User: What chemical problem does a binder face on the Mycobacterium protein annotated as polyketide cyclase / dehydrase and lipid transport? My starting point is a 90-residue minibinder.

Target: MSSLVGGLVSPAAIRASVTEYDGRDEAATAWTVYAVTGTALAYVDVAFDQRDYTLEVERDVPMYRGQYANATVRAAWVRPLHRITELTIGERGLTEHGRWVFAAKVWFADVAEPVALPDQTRIYNEHQLDRVDALLHAIRDAIGAAPG

Starting binder: MSILVYEFEVYSKASVLAKIGKYINNSKKFAIPFLFLREDTIYLLAELGDKVLLIAIRFEGGKVKVYVEEAPEDFDPEELYEIFKEIEKQ

Here is the predicted structure of the unmutated complex.
Amino acid sequence: MSSLVGGLVSPAAIRASVTEYDGRDEAATAWTVYAVTGTALAYVDVAFDQRDYTLEVERDVPMYRGQYANATVRAAWVRPLHRITELTIGERGLTEHGRWVFAAKVWFADVAEPVALPDQTRIYNEHQLDRVDALLHAIRDAIGAAPG
Amino acid sequence: MSILVYEFEVYSKASVLAKIGKYINNSKKFAIPFLFLREDTIYLLAELGDKVLLIAIRFEGGKVKVYVEEAPEDFDPEELYEIFKEIEKQ
């Protein structure tokens, strides 16, 4: 729990969540988790280097040592929703079935780098697209409710 | 309660996660909205159709063991068995 997702986010408190896997780079195969509660956005990005053992190691010793997950936590944070200053829509597209899909970013006060939300233009699974929509709606609702 | 559903041989957690990731990228019915690591256990908060499951994946003696920690009363473990059988093949 504490090493991947902060201990401040309970599954029962999650209103919307999206988990993605990106295995395109064997040096940094990545799992990302986005979770929105009533008050916070949680983000975890964990990368694994699947090149940690060579083909020679696999041939000589099928069970090689040190192959418990070498996880690099590239990001792990919980930020209050009331600190969101902007939600921007970048790339957009239309699926073969006529569904609008978006790439969006969330901007936090006093943080220079935006948080890229899951890019719907690269998602095939309709249920995953629905989960990103729910994430976007939860964030948009939080911005709309904020006094500032 | 914890119910063992499936087990298979694998050489690393990264390998198991890659197999799961590849499977869910192409699955219409099985999804993992949330996952987390705790003390060498991979916990998956998973959806199988309209059912929500808490799945624990543990490494024991060169094998990965898949447990259901929480599930609806009408959940059929055979459905998850078949899913992880396909995950193993990834």

Reply: It has to cover greasy side chains while satisfying the polar groups among them. The target presents W31, F48 and V33 on strands, along with S17, T19 and the charged R131. The binder starts with its first helix against W31 and F48, and its second strand hydrogen-bonded to S17 and T19. Every structure and binding outcome here comes from prediction, not measurement.

User: If the first step is L54Y in the binder, what would you anticipate for binding?

Reply: A predicted decline. L54, on the binder's fourth strand, has no lasting contact with the target, yet with tyrosine the complex can't be modelled confidently. The contacts don't explain this, though the larger ring may disturb the binder's own packing.

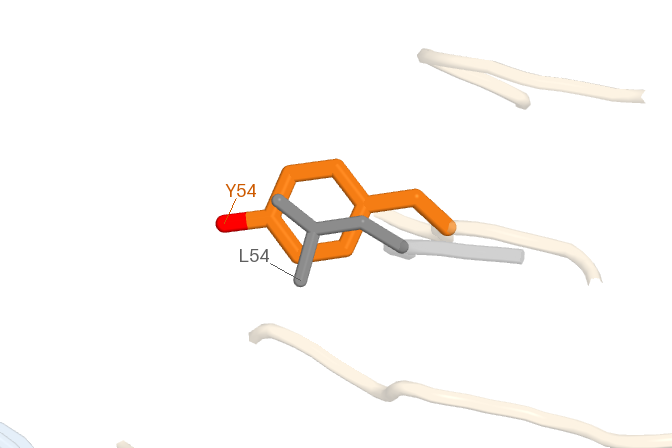
The binder's L54Y change, with no target residue near enough to draw; close-ups show the old side chain in gray, the new in orange and target residues in blue. Here and below, any dashes link polar atoms that lie close in one sampled model; the text counts only contacts that most of the models share.

User: Would Y11R with F34T bind better or worse than the starting design?

Reply: Worse, by prediction, with no reliable binding arrangement. The binder's Y11 is a loop residue without steady target contact, while its F34, on the second strand, rests against the target's V5, I14 and V33. Losing that ring is a plausible cause, but this step can't separate the two changes.

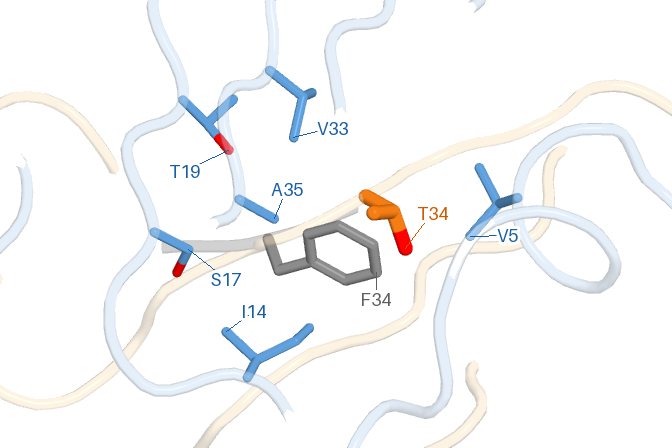
F34T with the target's V5, I14 and V33.

User: Would L35M be expected to raise or lower binding?

Reply: Lower it, most likely. The binder's L35 lies against the target's T19, W31 and V33, and with methionine the predicted placement becomes uncertain. Both side chains are greasy, so leucine's compact, branched shape may matter here.

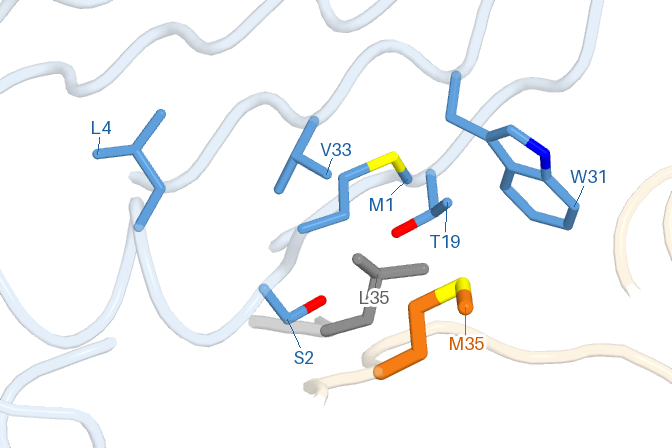
L35M with the target's T19, W31 and V33.

User: Rank L37Y against the starting design: which binds more strongly?

Reply: The starting design is predicted to. L37, on the binder's second strand, only grazes the target's first residues, M1 through L4. Tyrosine leaves no dependable complex, and such faint contacts don't reveal why.

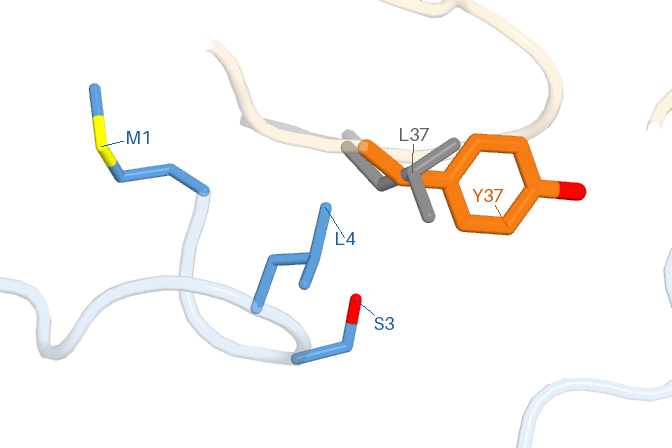
L37Y laid onto the earlier design's pose, near the target's M1, S3 and L4.

User: Is F34A something I'd regret ordering?

Reply: Probably; predicted binding gets worse. Alanine removes the ring that covers the target's V5, I14 and V33, and the binder no longer docks convincingly. A methyl group is presumably too small for that hydrophobic patch.

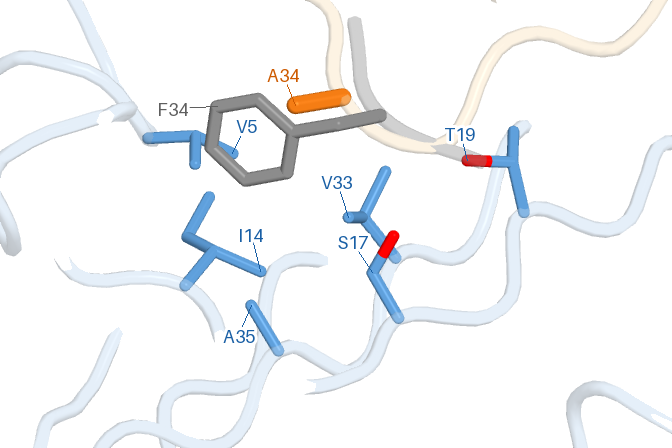
F34A with the target's V5, I14 and V33.

User: What happens to binding if we go with F34M?

Reply: It is predicted to weaken, again without a trustworthy pose. Methionine keeps much of the bulk and greasiness that phenylalanine offers the target's V5, I14 and V33. Taken with the alanine result, this suggests the patch favors a broad, rigid ring.

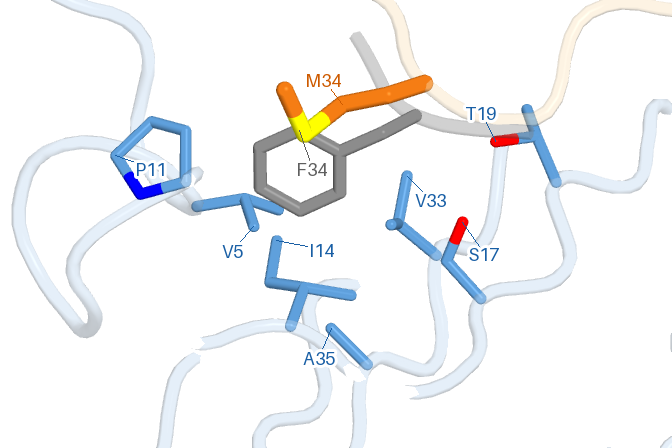
F34M with the target's V5, P11, I14 and V33.

User: What would you anticipate from A14H together with G21Y?

Reply: A decline in predicted binding. Both sit on the binder's first helix. A14 touches the target's F48 and makes a backbone hydrogen bond to Q50, while G21 skims the target's Y21 and W31. With both enlarged, no clear pose emerges. Either ring could crowd the helix against the target.

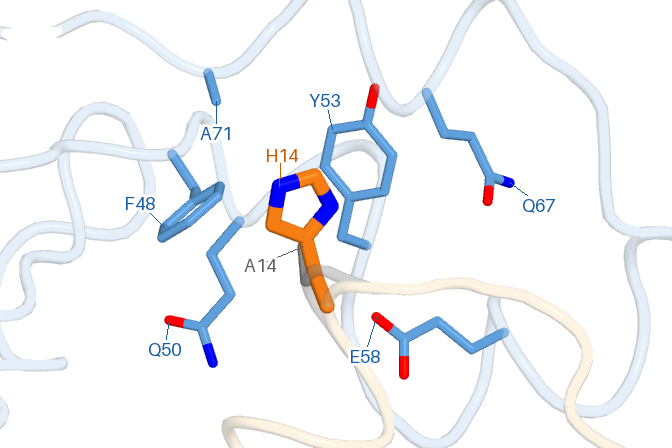
A14H with the target's F48, Q50 and Y53.

User: Would Y11V bind better or worse?

Reply: Neither; it is predicted to be about the same. The binder's tyrosine has no stable target contact, and valine only brushes the target's Y53, E58 and M63, although the binder's neighboring S12 now meets Y53. This loop position seems to contribute little. The starting design remains the best design so far.

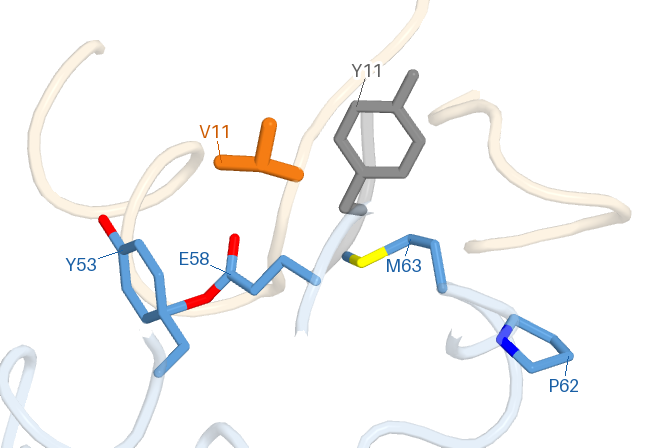
Y11V with the target's Y53, E58 and M63.

User: Should L35Q raise or lower binding?

Reply: Lower it, according to the prediction, which finds no convincing complex. Glutamine puts a polar amide where the binder's leucine meets the target's T19, W31 and V33. Burying an amide without partners is costly, and like methionine, glutamine lacks leucine's greasy fork.

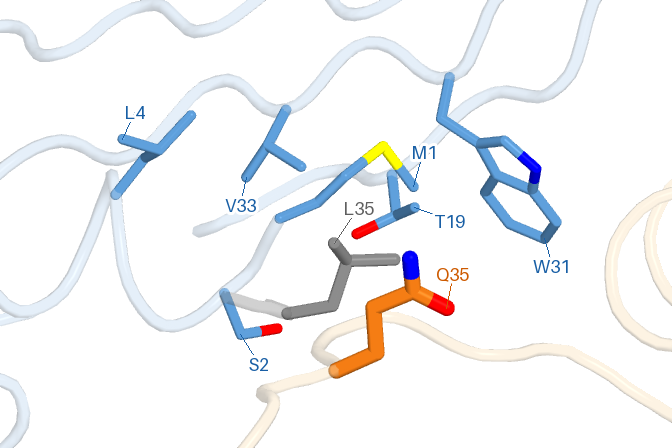
L35Q with the target's T19, W31 and V33.

User: Which binds more strongly, A14L with E39P or the starting design?

Reply: The variant appears stronger in the prediction, so both changes carry forward. The binder's L14 keeps alanine's contact with the target's F48 and its backbone bond to Q50, and now also nestles against Q50, Y53 and Y68. In a binder loop, E39 has no regular contact, whereas P39 touches the target's G66.

Elsewhere, the binder's S12 meets Y53 and its L35 gains backbone bonding to the target's S2, while its F34 loses V33. Leucine may fill an aromatic-lined space and proline may stiffen the loop, but neither can take the credit alone.

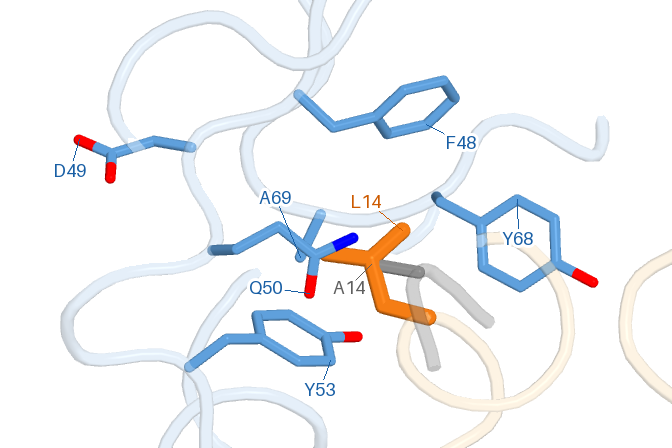
A14L with the target's F48, Q50, Y53 and Y68.

User: Would I regret adding P33D?

Reply: No, it improves predicted binding and joins the best design so far. On the binder's second strand, P33 leans on the target's R131 and makes backbone hydrogen bonds to S17 and T19. Aspartate hydrogen-bonds to S17 and forms a salt bridge with R131. Pairing a negative charge with that arginine probably explains the gain.

The binder's helix also settles in, with I20 reaching the target's W31, K22 meeting Y21 and N25 making a backbone bond to N125. The binder's L35 and F36 let go of the target's S2.

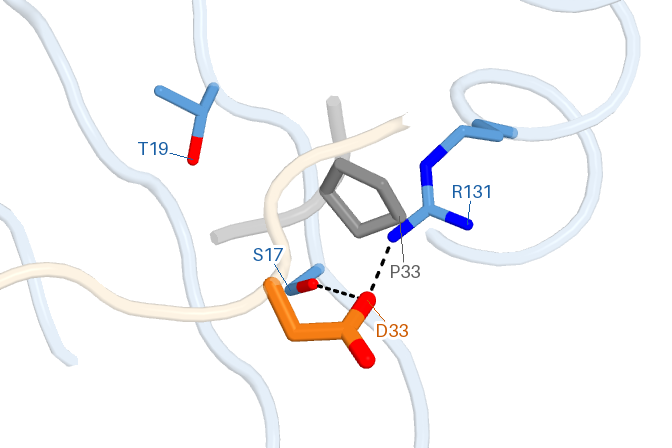
P33D with the target's S17, T19 and R131.

User: What happens with L14H?

Reply: Modelled binding gets weaker, so leucine stays. Histidine still touches the target's F48, Q50 and Y53 and adds a hydrogen bond to the backbone of A69, but the backbone bond to Q50 disappears. A polar ring seems to suit these aromatic surroundings less well than leucine does.

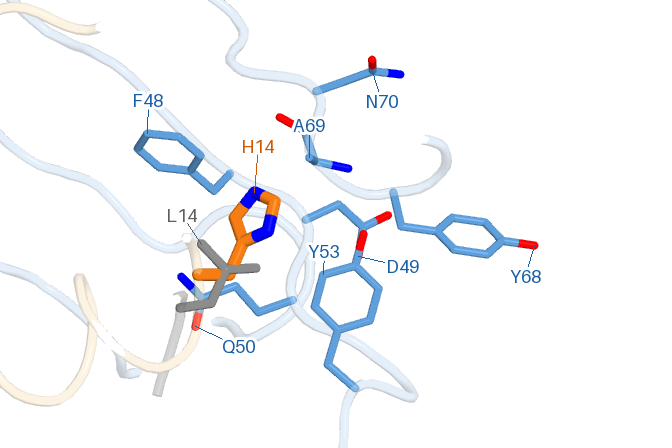
L14H with the target's F48, Q50, Y53 and A69.

User: If you tried S12F, what would you anticipate?

Reply: A large predicted decline. Serine, in the loop before the binder's first helix, fits against the target's Y53 and E58. Phenylalanine keeps E58 but trades Y53 for L55. Farther off, the binder's L37 loses the target's Y68, and its F34 loses G6 and P11 while regaining V33. The ring may be too bulky for this spot, nudging the rest of the interface.

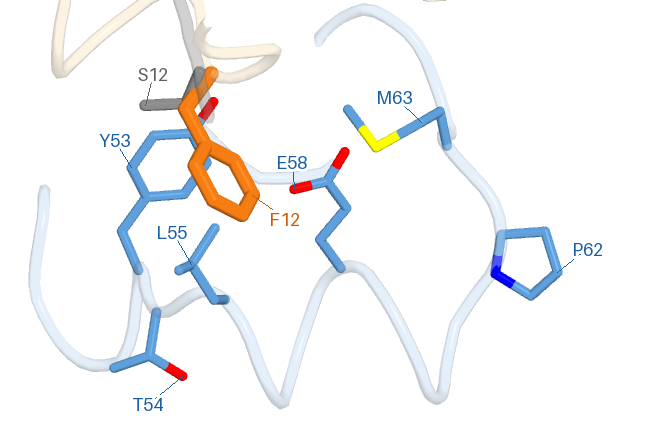
S12F with the target's Y53, L55 and E58.

User: Would A18N bind better or worse than the best design so far?

Reply: Better, by prediction, and it is kept. Alanine, on the binder's first helix, scarcely reaches the target's Y21 and Q50. Asparagine hydrogen-bonds to both and rests against Y21. Its amide can both donate and accept hydrogen bonds, which likely suits this polar pair. Meanwhile the binder's K22 loses Y21, and its F34 exchanges the target's G6 and P11 for V33.

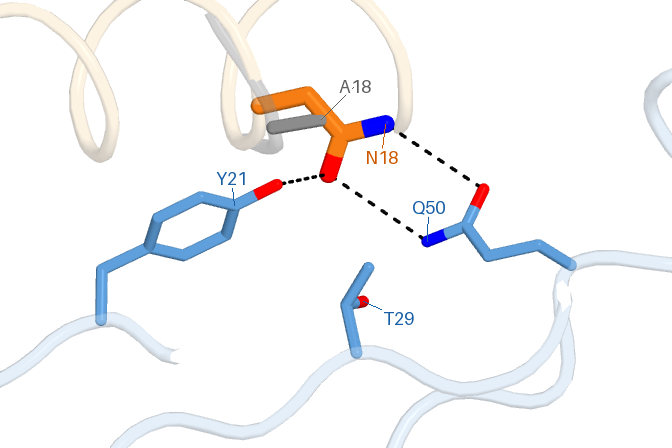
A18N with the target's Y21, T29 and Q50.

User: Is A31P expected to raise or lower binding?

Reply: It is expected to lower it sharply. Alanine, early in the binder's second strand, sits against the target's R131. Proline hardly touches it, and the binder shifts. The binder's D33 loses its R131 salt bridge and bonds to T19, I32 loses its packing on T19, and F34 replaces L35 against the target's W31. Proline restricts the backbone and has no amide hydrogen, so it may distort the strand.

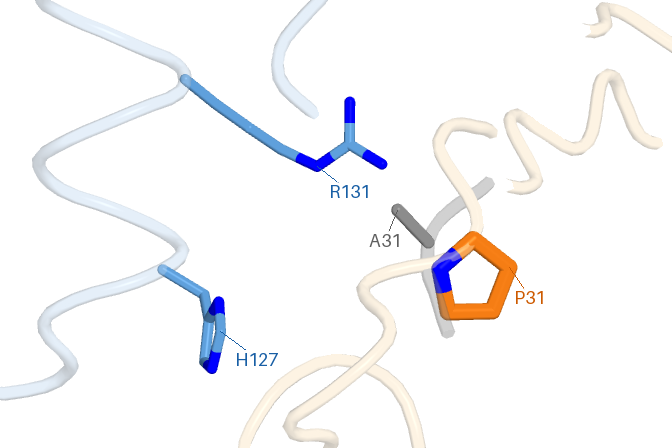
A31P with the target's H127 and R131.

User: Rank G21D plus K29E against the best design so far.

Reply: The best design so far is predicted to bind far more strongly. The binder's G21 lies close to the target's Y21 and W31, and its loop residue K29 makes only glancing contact with H127. With both acidic, the pose becomes unreliable. Forcing a charge against aromatic rings could be responsible, but the effect of K29E can't be separated.

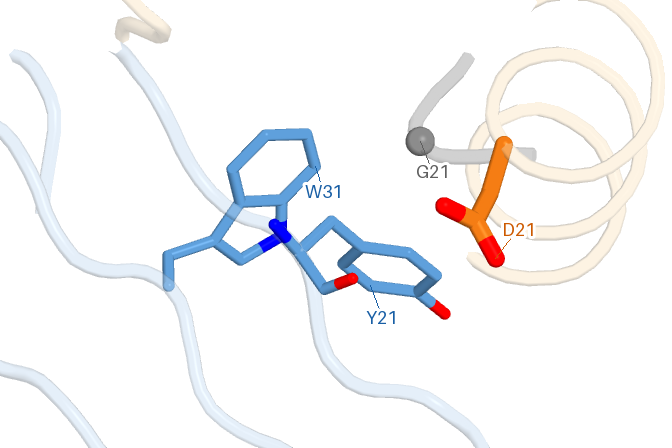
G21D with the target's Y21 and W31.

User: Is S27T one I'd regret?

Reply: Probably; computed binding gets worse. At this binder loop position, serine makes backbone hydrogen bonds to the target's N125 and H127, whereas threonine just grazes Y124 and N125. The binder's I24 replaces N25 in bonding to N125, its A31 moves from R131 to H127, and its D33 loses S17. Threonine's branch may disfavor the loop shape that serine allows.

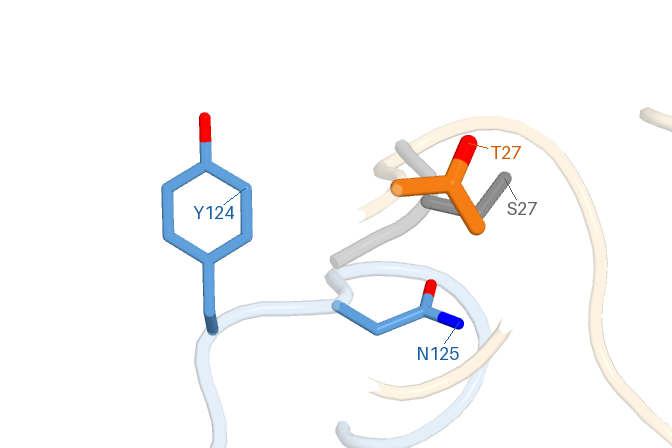
S27T beside the target's Y124 and N125, with the old binder laid onto the new pose.

User: What happens if we go with L35K?

Reply: Predicted binding gets much weaker. Leucine lies on the target's W31, while lysine instead makes a backbone bond to the target's S2, and the binder moves. Its L17 leaves F48 and its I20 leaves W31, and new backbone bonds to the target's N125 and H127 don't compensate. As with methionine and glutamine, a flexible chain seems a poor substitute for leucine, and burying a charge would add to the cost.

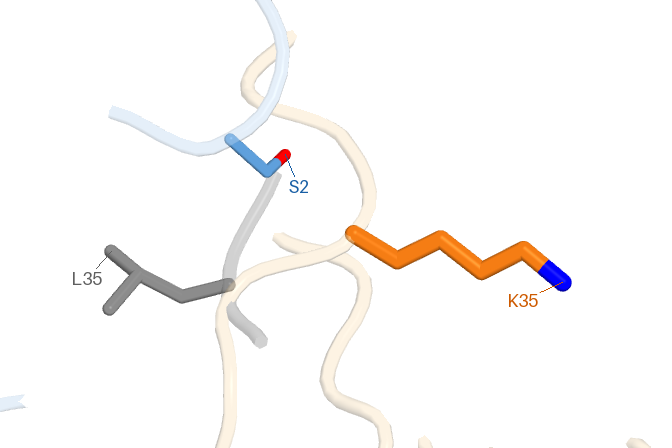
L35K beside the target's S2, with the old binder laid onto the new pose.

User: Which design comes out best overall?

Reply: The one carrying A14L, E39P, P33D and A18N. Its interface is modelled confidently, and it is predicted to bind far better than the start.

Final binder: MSILVYEFEVYSKLSVLNKIGKYINNSKKFAIDFLFLRPDTIYLLAELGDKVLLIAIRFEGGKVKVYVEEAPEDFDPEELYEIFKEIEKQ

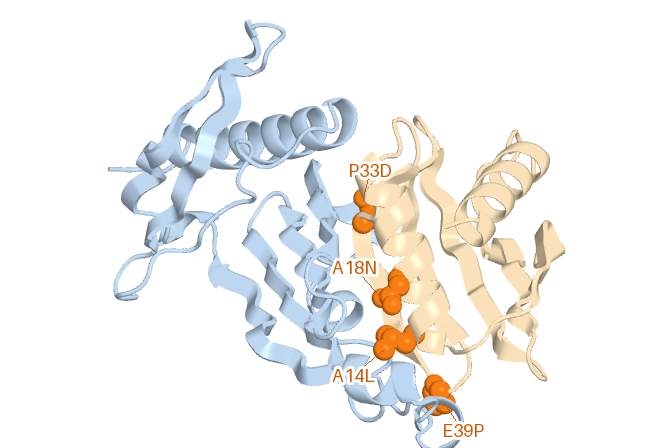
The whole final complex, with the target pale blue, the binder pale orange and side chains that differ from the start as orange spheres.

User: So what does this target want from a binder?

Reply: The predictions favor a hydrophobic center with well-matched polar groups around it. On the binder's helix, L14 and L17 cover the target's F48, and L17, I20 and I24 cover W31. On the binder's strand, they favor an aromatic ring at 34, against the target's V5, I14 and V33, and branched, greasy leucine at 35, against W31. Even methionine fares worse at both.

Around that center, they favor an amide at binder position 18 for the target's Y21 and Q50, and an acid at 33 for S17 and R131, alongside the salt bridge from the binder's E47. Small residues suit binder positions 12, 27 and 31. Glycine is the cautious choice at 21, though it is only ever replaced alongside another change, and the separate value of P39 is unknown.

In the binder, the predictions argue against polar or charged residues at 35, histidine at 14, a bulky ring at 12, threonine at 27 and proline at 31. They also disfavor tyrosine at 37 and 54, so a position with little target contact is not necessarily free to change.